Biochemist: The target is a Spirosoma transcription-repair coupling factor, possibly one domain of it: MFVHTVFFWLRHPESQDDHQALRAGLEGLKSITDITTAYVGTPAETRRPVIDHSYDFALTLVFADKAAHDAYQVHPGHLAFVDKCSHLWERVQIYDAVS

The starting design is an 87-residue minibinder: GKRRVLEQAKKIIEAAPEEQQEETALILARLIGRFLGEDEELIEEFVEFLRRRGMSEEVLEEVREILREEGEREGDREEFLLASLQV

Predicted complex (target, then binder):
């Protein structure tokens, strides 16, 4: 399995319109058939010093392998999401893991 | 620089399935156009790359128009664009 995890920090985290727009964009990614499993989330209500809850959205995408991940990265649905939504965030952090 | 962004766009198109490449080129034109600016040599280099891949003249003209329109706008930083493309 290839697990692609992305954390997003909104440019305007207090904007409900921006929050809703990014959520809609992230949910739209789930239709890309290269993805085995997809989760869209916000910070849980856990608070310990080691827990970073400063992000606004977490995207977890599970792929069968690296080839499926690479196909997602060039998929027009993914590129359209970036085109439509990238103005909403000021920062992203990506972690890729294999299982 | 502008050259690195252009080469990344070419690689994305080359990696895409053939049936998706025209749609991919149109989306990429919007994403990279602000970064290429009004550099007509780079715009034509991208269009010629697409022509060599067999894209229709209609698509080539649309890509050219998008790149010129977007190039009139204030651009994003290279690092932000490259990171955003990888989400």
């Amino acid at each position: 399995m290839f697990v692609h995890t992305v954390f997003f920090w909104l440019r305007h985290p207090e904007s409900q319109d921006d929050h809703q727009a990014l959520r809609a964009g992230l949910e739209g990614l789930k239709s890309i058939t290269d993805i085995t499993t997809a989760y869209v989330g916000t910070p849980a209500e856990t608070r310990r010093p080691v827990i970073d809850h400063s992000y606004d959205f977490a995207l977890t995408l599970v792929f069968a392998d690296k080839a499926a991940h690479d196909a997602y990265q060039v998929h027009p649905g993914h590129l359209a999401f970036v085109d439509k939504c990238s103005h909403l965030w000021e920062r992203v952090q990506i972690y890729d893991a294999v299982s | 620089g502008k050259r690195r962004v252009l080469e990344q766009a070419k690689k994305i198109i080359e990696a895409a399935p053939e049936e998706q490449q025209e749609e991919t080129a149109l989306i990429l034109a919007r994403l990279i156009g602000r970064f290429l600016g009004e550099d007509e040599e780079l715009i034509e280099e991208f269009v010629e790359f697409l022509r060599r891949r067999g894209m229709s003249e209609e698509v080539l003209e649309e890509v050219r128009e998008i790149l010129r329109e977007e190039g009139e706008r204030e651009g994003d930083r290279e690092e932000f664009l490259l990171a955003s493309l990888q989400v």

Where do they meet?

Structural biologist: The binder's second helix lies along target Pro76, Leu79, Ala80, Val82 and Asp83. Its fifth helix meets target Trp89, and its last residue enters a hydrophobic pocket. All structures and binding effects here are computed, not measured.

Biochemist: The first trial combines p.Ser84Phe and p.Val87Asn. What happens?

Structural biologist: Binder Ser84 hydrogen-bonds to target Trp89. Terminal Val87 nestles among target Val6, Phe8, Phe81, Trp89 and Val92, its backbone bonding to His4 and Tyr72. Predicted binding is reduced. No reliable pose emerges, though asparagine probably suits that greasy pocket poorly.

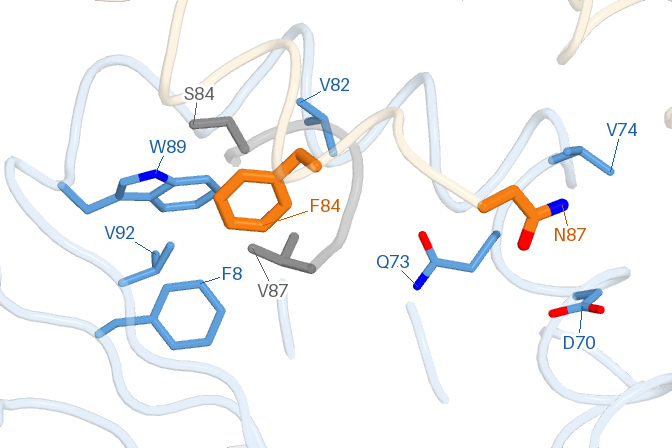
Swaps p.Ser84Phe and p.Val87Asn on the earlier pose near target Phe8 and Trp89, with old side chains gray, new ones orange and target residues blue. Dashes in these pictures mark polar contacts in a single prediction; the text counts only contacts that most of the models share.

Biochemist: What about p.Gln20Leu with p.Arg30Met?

Structural biologist: In helix 2, Gln20 touches target Pro76, and Arg30 forms a salt bridge with target Asp83. Predicted binding is essentially unchanged, so the start stays. Leucine keeps the proline contact while methionine only grazes Asp83, suggesting the bridge is dispensable.

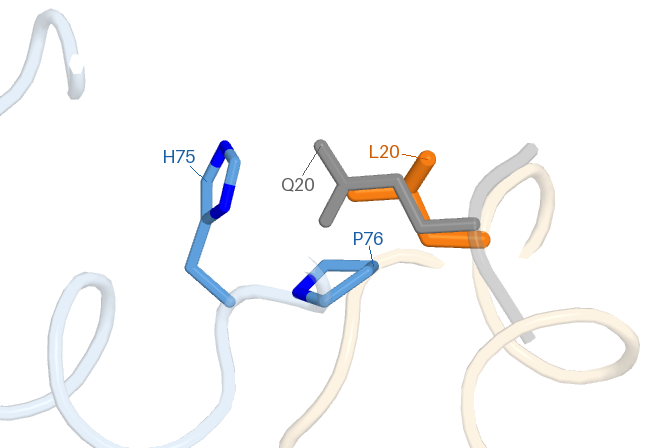
Swap p.Gln20Leu beside target His75 and Pro76.

Biochemist: And p.Gln20Asn, p.Ile27Val, p.Ser84Thr and p.Val87Trp?

Structural biologist: Besides those proline, tryptophan and pocket contacts, this alters Ile27, which rests on target Pro76, Leu79 and Ala80. The variant ranks far lower. Its placement is uncertain; tryptophan may overfill the pocket.

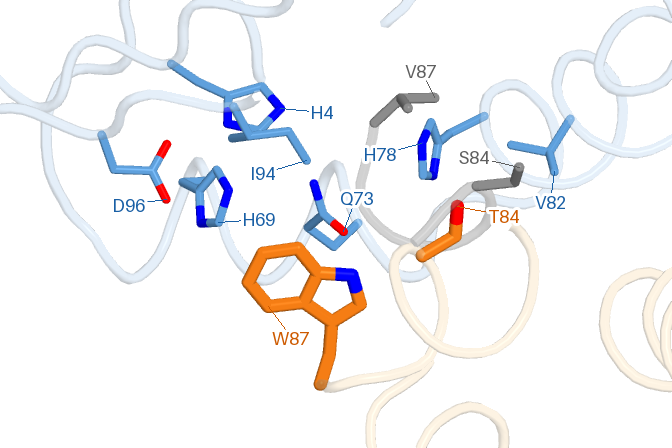
Swaps p.Val87Trp and p.Ser84Thr on the earlier pose, near target His4 and Val82.

Biochemist: What does p.Asp76Phe do alone?

Structural biologist: This loop aspartate has no steady target contact. The design ranks about the same and is set aside. Phenylalanine merely brushes target Ser86, which binder Phe80 now also contacts.

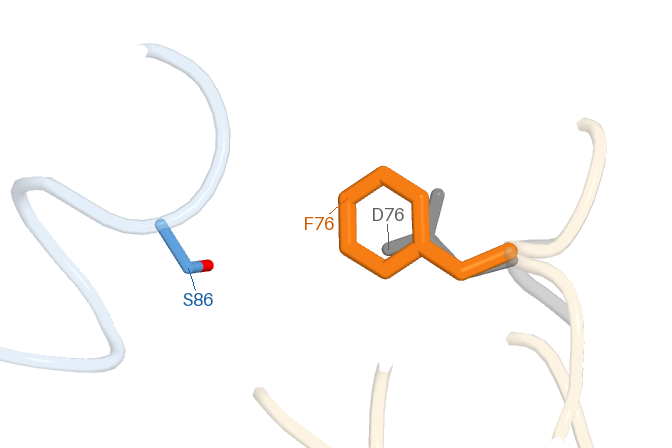
Swap p.Asp76Phe near target Ser86.

Biochemist: Suppose it comes with p.Gln20Tyr, p.Phe35Leu and p.Ser84Ala?

Structural biologist: Gln20 meets target Pro76, Ser84 bonds to target Trp89, and Phe35 has no steady partner. Predicted binding is improved, and all four swaps enter the running best. Tyr20 lies against the proline, Leu35 stays unengaged, and Ala84 skims target Val82, Ser86 and Trp89. Aromatic rings often pack well on proline, but no single swap can take credit.

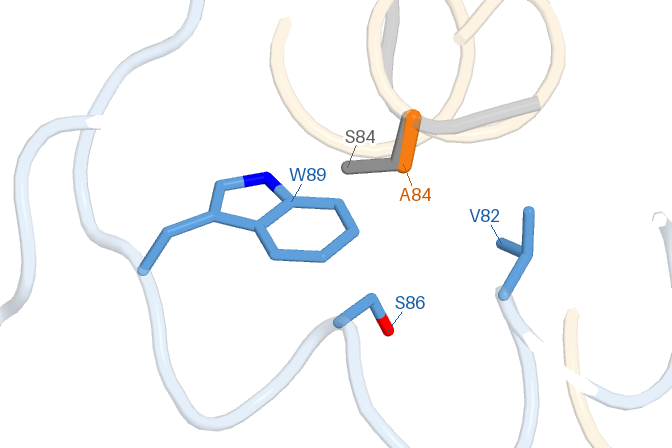
Swap p.Ser84Ala near target Val82, Ser86 and Trp89.

Biochemist: How about p.Ile27Gly with p.Ala83Phe?

Structural biologist: Ile27 covers target Leu79 and Ala80; Ala83 grazes target Val92 and Ile94. This is expected to be a weaker binder. Phe83 reaches Val92, but glycine loses its contacts and the Arg30 bridge disappears. Glycine probably leaves a gap and loosens the helix.

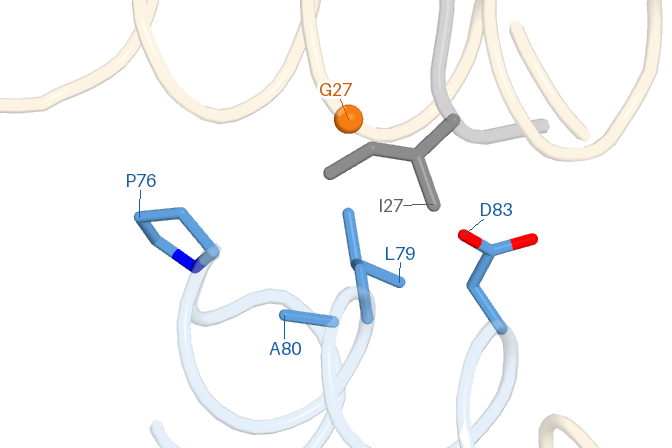
Swap p.Ile27Gly opposite target Leu79 and Ala80.

Biochemist: And p.Gln86Asn?

Structural biologist: The Gln86 backbone hydrogen-bonds to target His4 and Gln73. Predicted binding holds level, and glutamine stays. Asparagine retains only the Gln73 bond, so the other seems expendable.

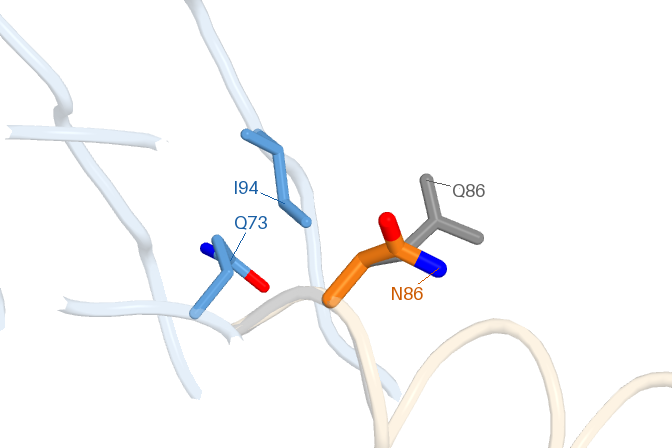
Swap p.Gln86Asn near target Gln73 and Ile94.

Biochemist: What comes of p.Glu22Ala with p.Leu31Ile?

Structural biologist: In helix 2, Glu22 lacks a steady partner, while Leu31 sits against target Val82 and Asp83. The pair is predicted to boost binding and is kept. Ile31 has the same partners and binder Phe76 gains target His87, although Tyr20 loses target Pro76 and Ile27 loses target Ala80. These contacts don't clearly explain the gain.

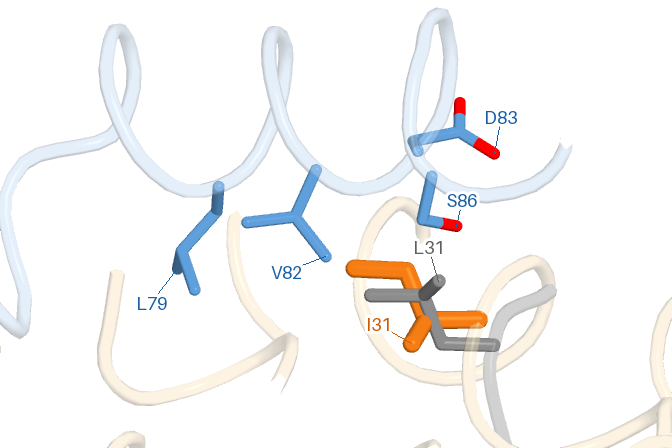
Swap p.Leu31Ile beside target Val82 and Asp83.

Biochemist: Next are p.Ile27Val, p.Arg30Gln, p.Leu85Gln and p.Gln86Met.

Structural biologist: Ile27 touches target Leu79, Arg30 makes its salt bridge, and Gln86 its backbone bonds. Leu85 skims target Gln73, His78, Leu79 and Val82. Predicted binding is greatly reduced. The binder shifts, Val27 meets target Pro76 and Ala80, both new glutamines disengage, and Met86 lacks the backbone bonds. Several losses probably add up.

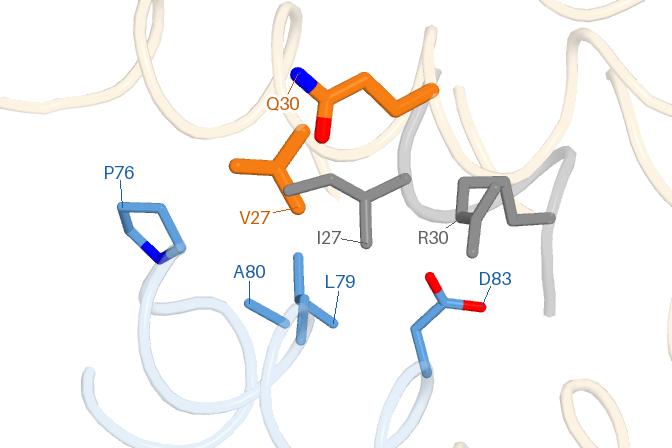
Swaps p.Ile27Val and p.Arg30Gln near target Pro76, Leu79, Ala80 and Asp83.

Biochemist: What about p.Ile12Arg, p.Glu23Ala, p.Phe76Gln and p.Phe80Val?

Structural biologist: Ile12, in helix 1, contacts target Val74 and Leu79, and Glu23 grazes target Pro76. Phe76 meets target His87, while Phe80 covers target Ser86, Trp89 and Glu90. The design ranks much lower. It has no dependable pose, plausibly because three hydrophobic contacts are disrupted together.

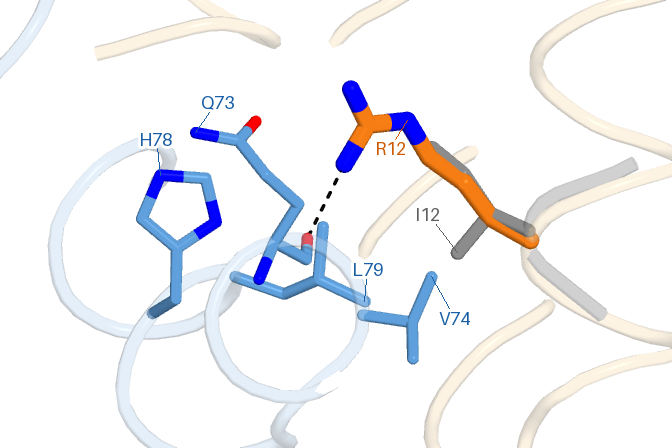
Swap p.Ile12Arg near target Val74 and Leu79.

Biochemist: And p.Ala16Ser?

Structural biologist: This loop alanine currently has no steady target contact. The swap ranks higher and joins the running best. Serine only brushes target Val74, leaving the reason unclear.

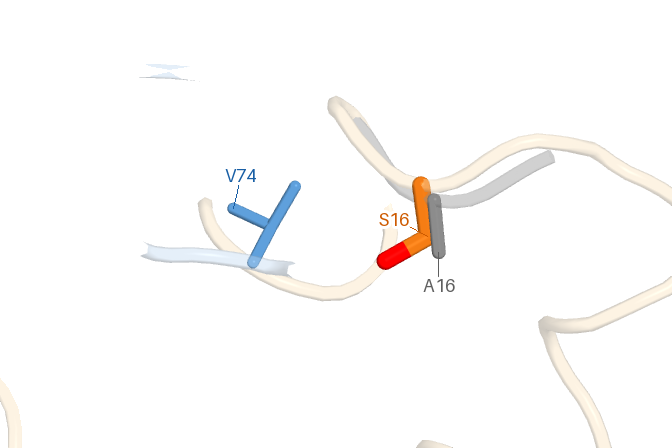
Swap p.Ala16Ser beside target Val74.

Biochemist: How do p.Ala15Ile, p.Phe80Ile, p.Ala83Ser and p.Val87Tyr fare?

Structural biologist: Ala15 grazes target Val74, and Ala83 target Val92 and Ile94. Phe80 covers the target's Trp89 patch, and Val87 fills the pocket. The result is expected to be a far weaker binder. Ile15 settles against Val74, but Ile80 and Ser83 make little or no contact, and Tyr87 loses the pocket and backbone bonds. Tyrosine is probably too large.

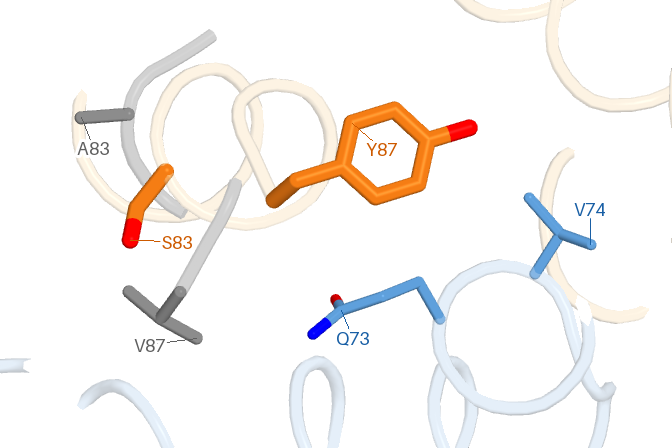
Swaps p.Val87Tyr and p.Ala83Ser with target Gln73 and Val74, the old binder overlaid on the new pose.

Biochemist: What does p.Ala15Gln do?

Structural biologist: Ala15, in helix 1, lightly touches target Val74. Predicted binding is unchanged, so alanine remains. Glutamine touches just as lightly, suggesting a peripheral position.

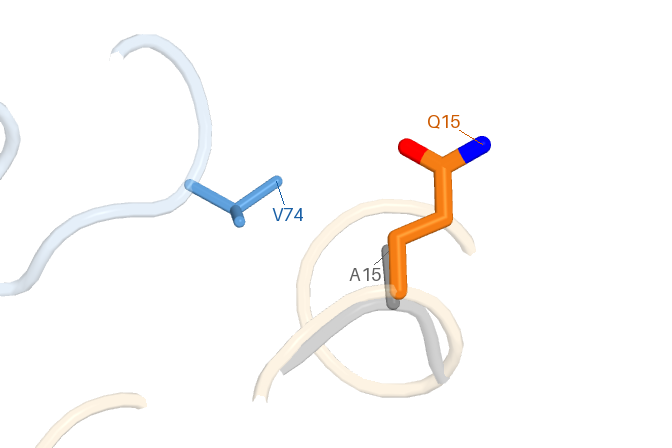
Swap p.Ala15Gln near target Val74.

Biochemist: And p.Met55Leu?

Structural biologist: Met55 occupies a loop away from the target. The variant ranks about level and isn't kept. Leucine makes no contact either.

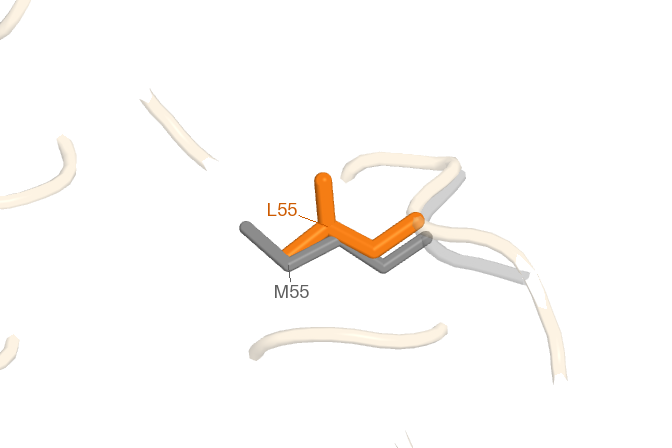
Swap p.Met55Leu, with no target residue close enough to draw.

Biochemist: How about p.Gly1Ser with p.Ile27Leu?

Structural biologist: Gly1 has no steady partner; Ile27 now contacts target Pro76 and Leu79. Predicted binding is improved, and both carry forward. Ser1 stays unengaged, Leu27 adds target Ala80, and binder Ile31 gains Leu79. Leucine's shape probably fits this surface better, though its effect isn't isolated.

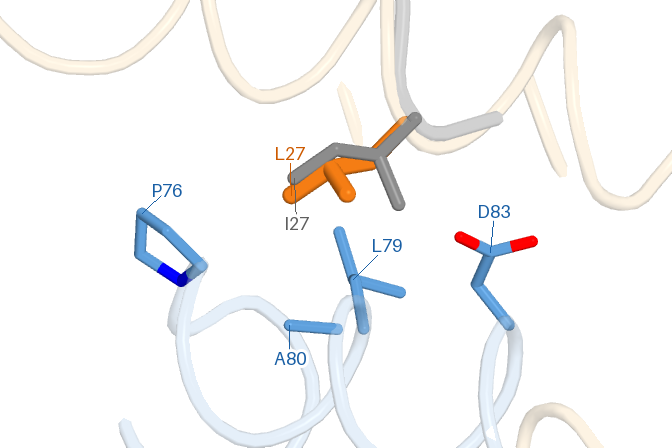
Swap p.Ile27Leu opposite target Pro76, Leu79 and Ala80.

Biochemist: What follows from p.Leu27Tyr and p.Ile31Met?

Structural biologist: Leu27 covers that same patch, and Ile31 meets target Leu79, Val82 and Asp83. Together the swaps are predicted to diminish binding sharply. Tyr27 trades target Pro76 for Asp83, Met31 loses Leu79, and binder Phe76 leaves target His87. Longer side chains may disturb the fit between helices.

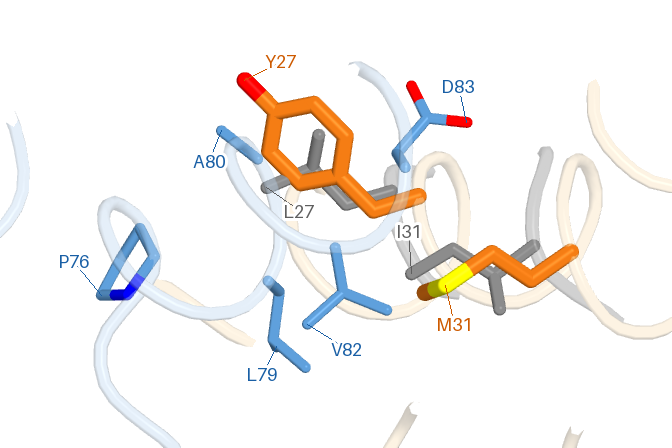
Swaps p.Leu27Tyr and p.Ile31Met near target Leu79, Val82 and Asp83.

Biochemist: And p.Ser16Asn with p.Val87Gln?

Structural biologist: Ser16 brushes target Val74, and Val87 occupies the pocket. This trial ranks far lower. Asn16 gains a hydrogen bond to the Val74 backbone. Gln87 keeps its backbone bonds but loses target Val6, Phe8 and Phe81, suggesting those bonds cannot replace hydrophobic filling.

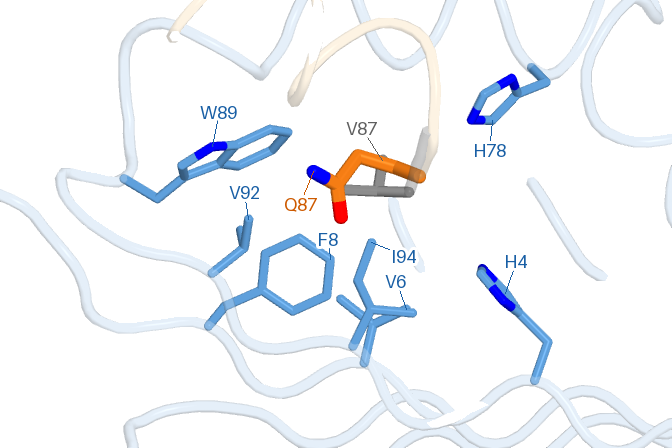
Swap p.Val87Gln with target Val6, Phe8, His78 and Trp89.

Biochemist: What about p.Thr24Asn?

Structural biologist: Thr24, in helix 2, leans on target Leu79. The variant is expected to be a stronger binder and becomes the running best. Asparagine preserves that contact and adds a hydrogen bond to the backbone of target Val74, the likely source of the gain.

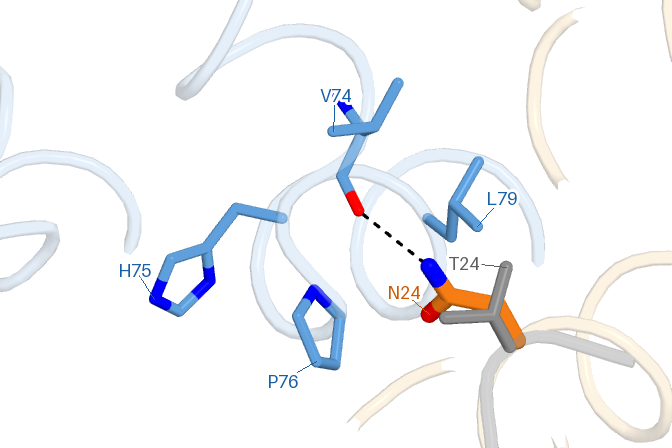
Swap p.Thr24Asn beside target Val74 and Leu79.

Biochemist: And p.Phe80His with p.Gln86Asn?

Structural biologist: Phe80 rests on target Ser86, Trp89 and Glu90; the Gln86 backbone bonds to target His4 and Gln73. Predicted binding is about the same, so neither is adopted. Asn86 keeps both bonds. His80 loses Glu90 but bonds to the Ser86 and Trp89 backbones, while binder Arg34 bridges to target Asp83. The cost of shedding water may offset these polar gains.

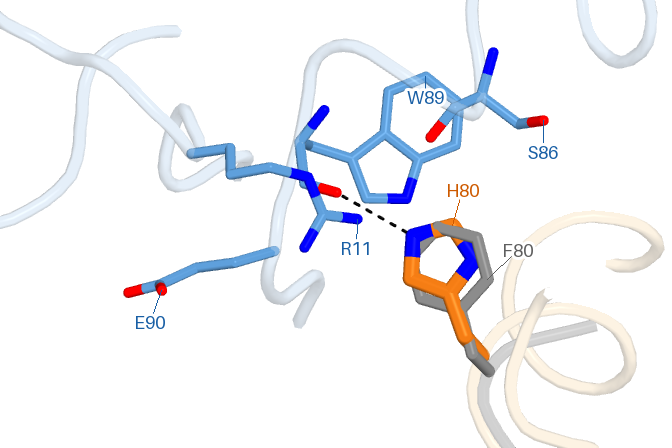
Swap p.Phe80His near target Ser86, Trp89 and Glu90.

Biochemist: Which design is best overall?

Structural biologist: The one carrying p.Gly1Ser, p.Ala16Ser, p.Gln20Tyr, p.Glu22Ala, p.Thr24Asn, p.Ile27Leu, p.Leu31Ile, p.Phe35Leu, p.Asp76Phe and p.Ser84Ala. It ranks far higher than the start, with a confidently predicted interface: SKRRVLEQAKKIIEASPEEYQAENALLLARIIGRLLGEDEELIEEFVEFLRRRGMSEEVLEEVREILREEGEREGFREEFLLAALQV

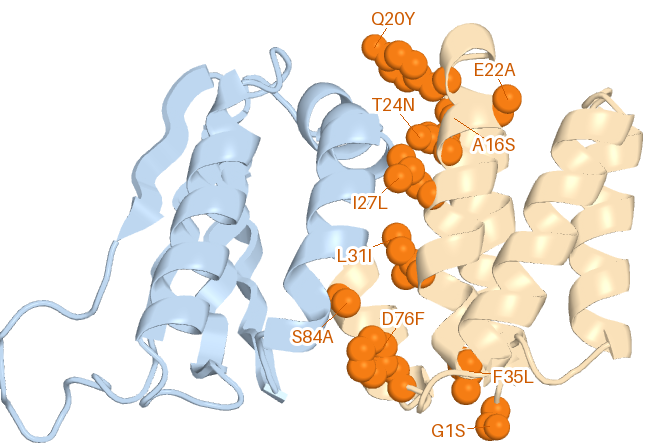
The final complex, with the target pale blue, the binder pale orange and changed side chains as orange spheres.

Biochemist: So what does this target want?

Structural biologist: The predictions favor a compact hydrophobic residue, valine, at binder position 87, filling the pocket around target Phe8 while its backbone bonds to target His4 and Tyr72. Along helix 2, they favor aliphatic Leu27 and Ile31 around target Leu79, with Asn24 bonding to the target's Val74 backbone. Hydrophobic Ile12 and rings at binder positions 20, 76 and 80 complete the interface, though histidine appears tolerated at 80 and the Arg30 salt bridge seems optional. They disfavor polar or bulky aromatic residues at 87, glycine, valine or tyrosine at 27, and removing several hydrophobic contacts at once, although each of these warnings rests on combined swaps.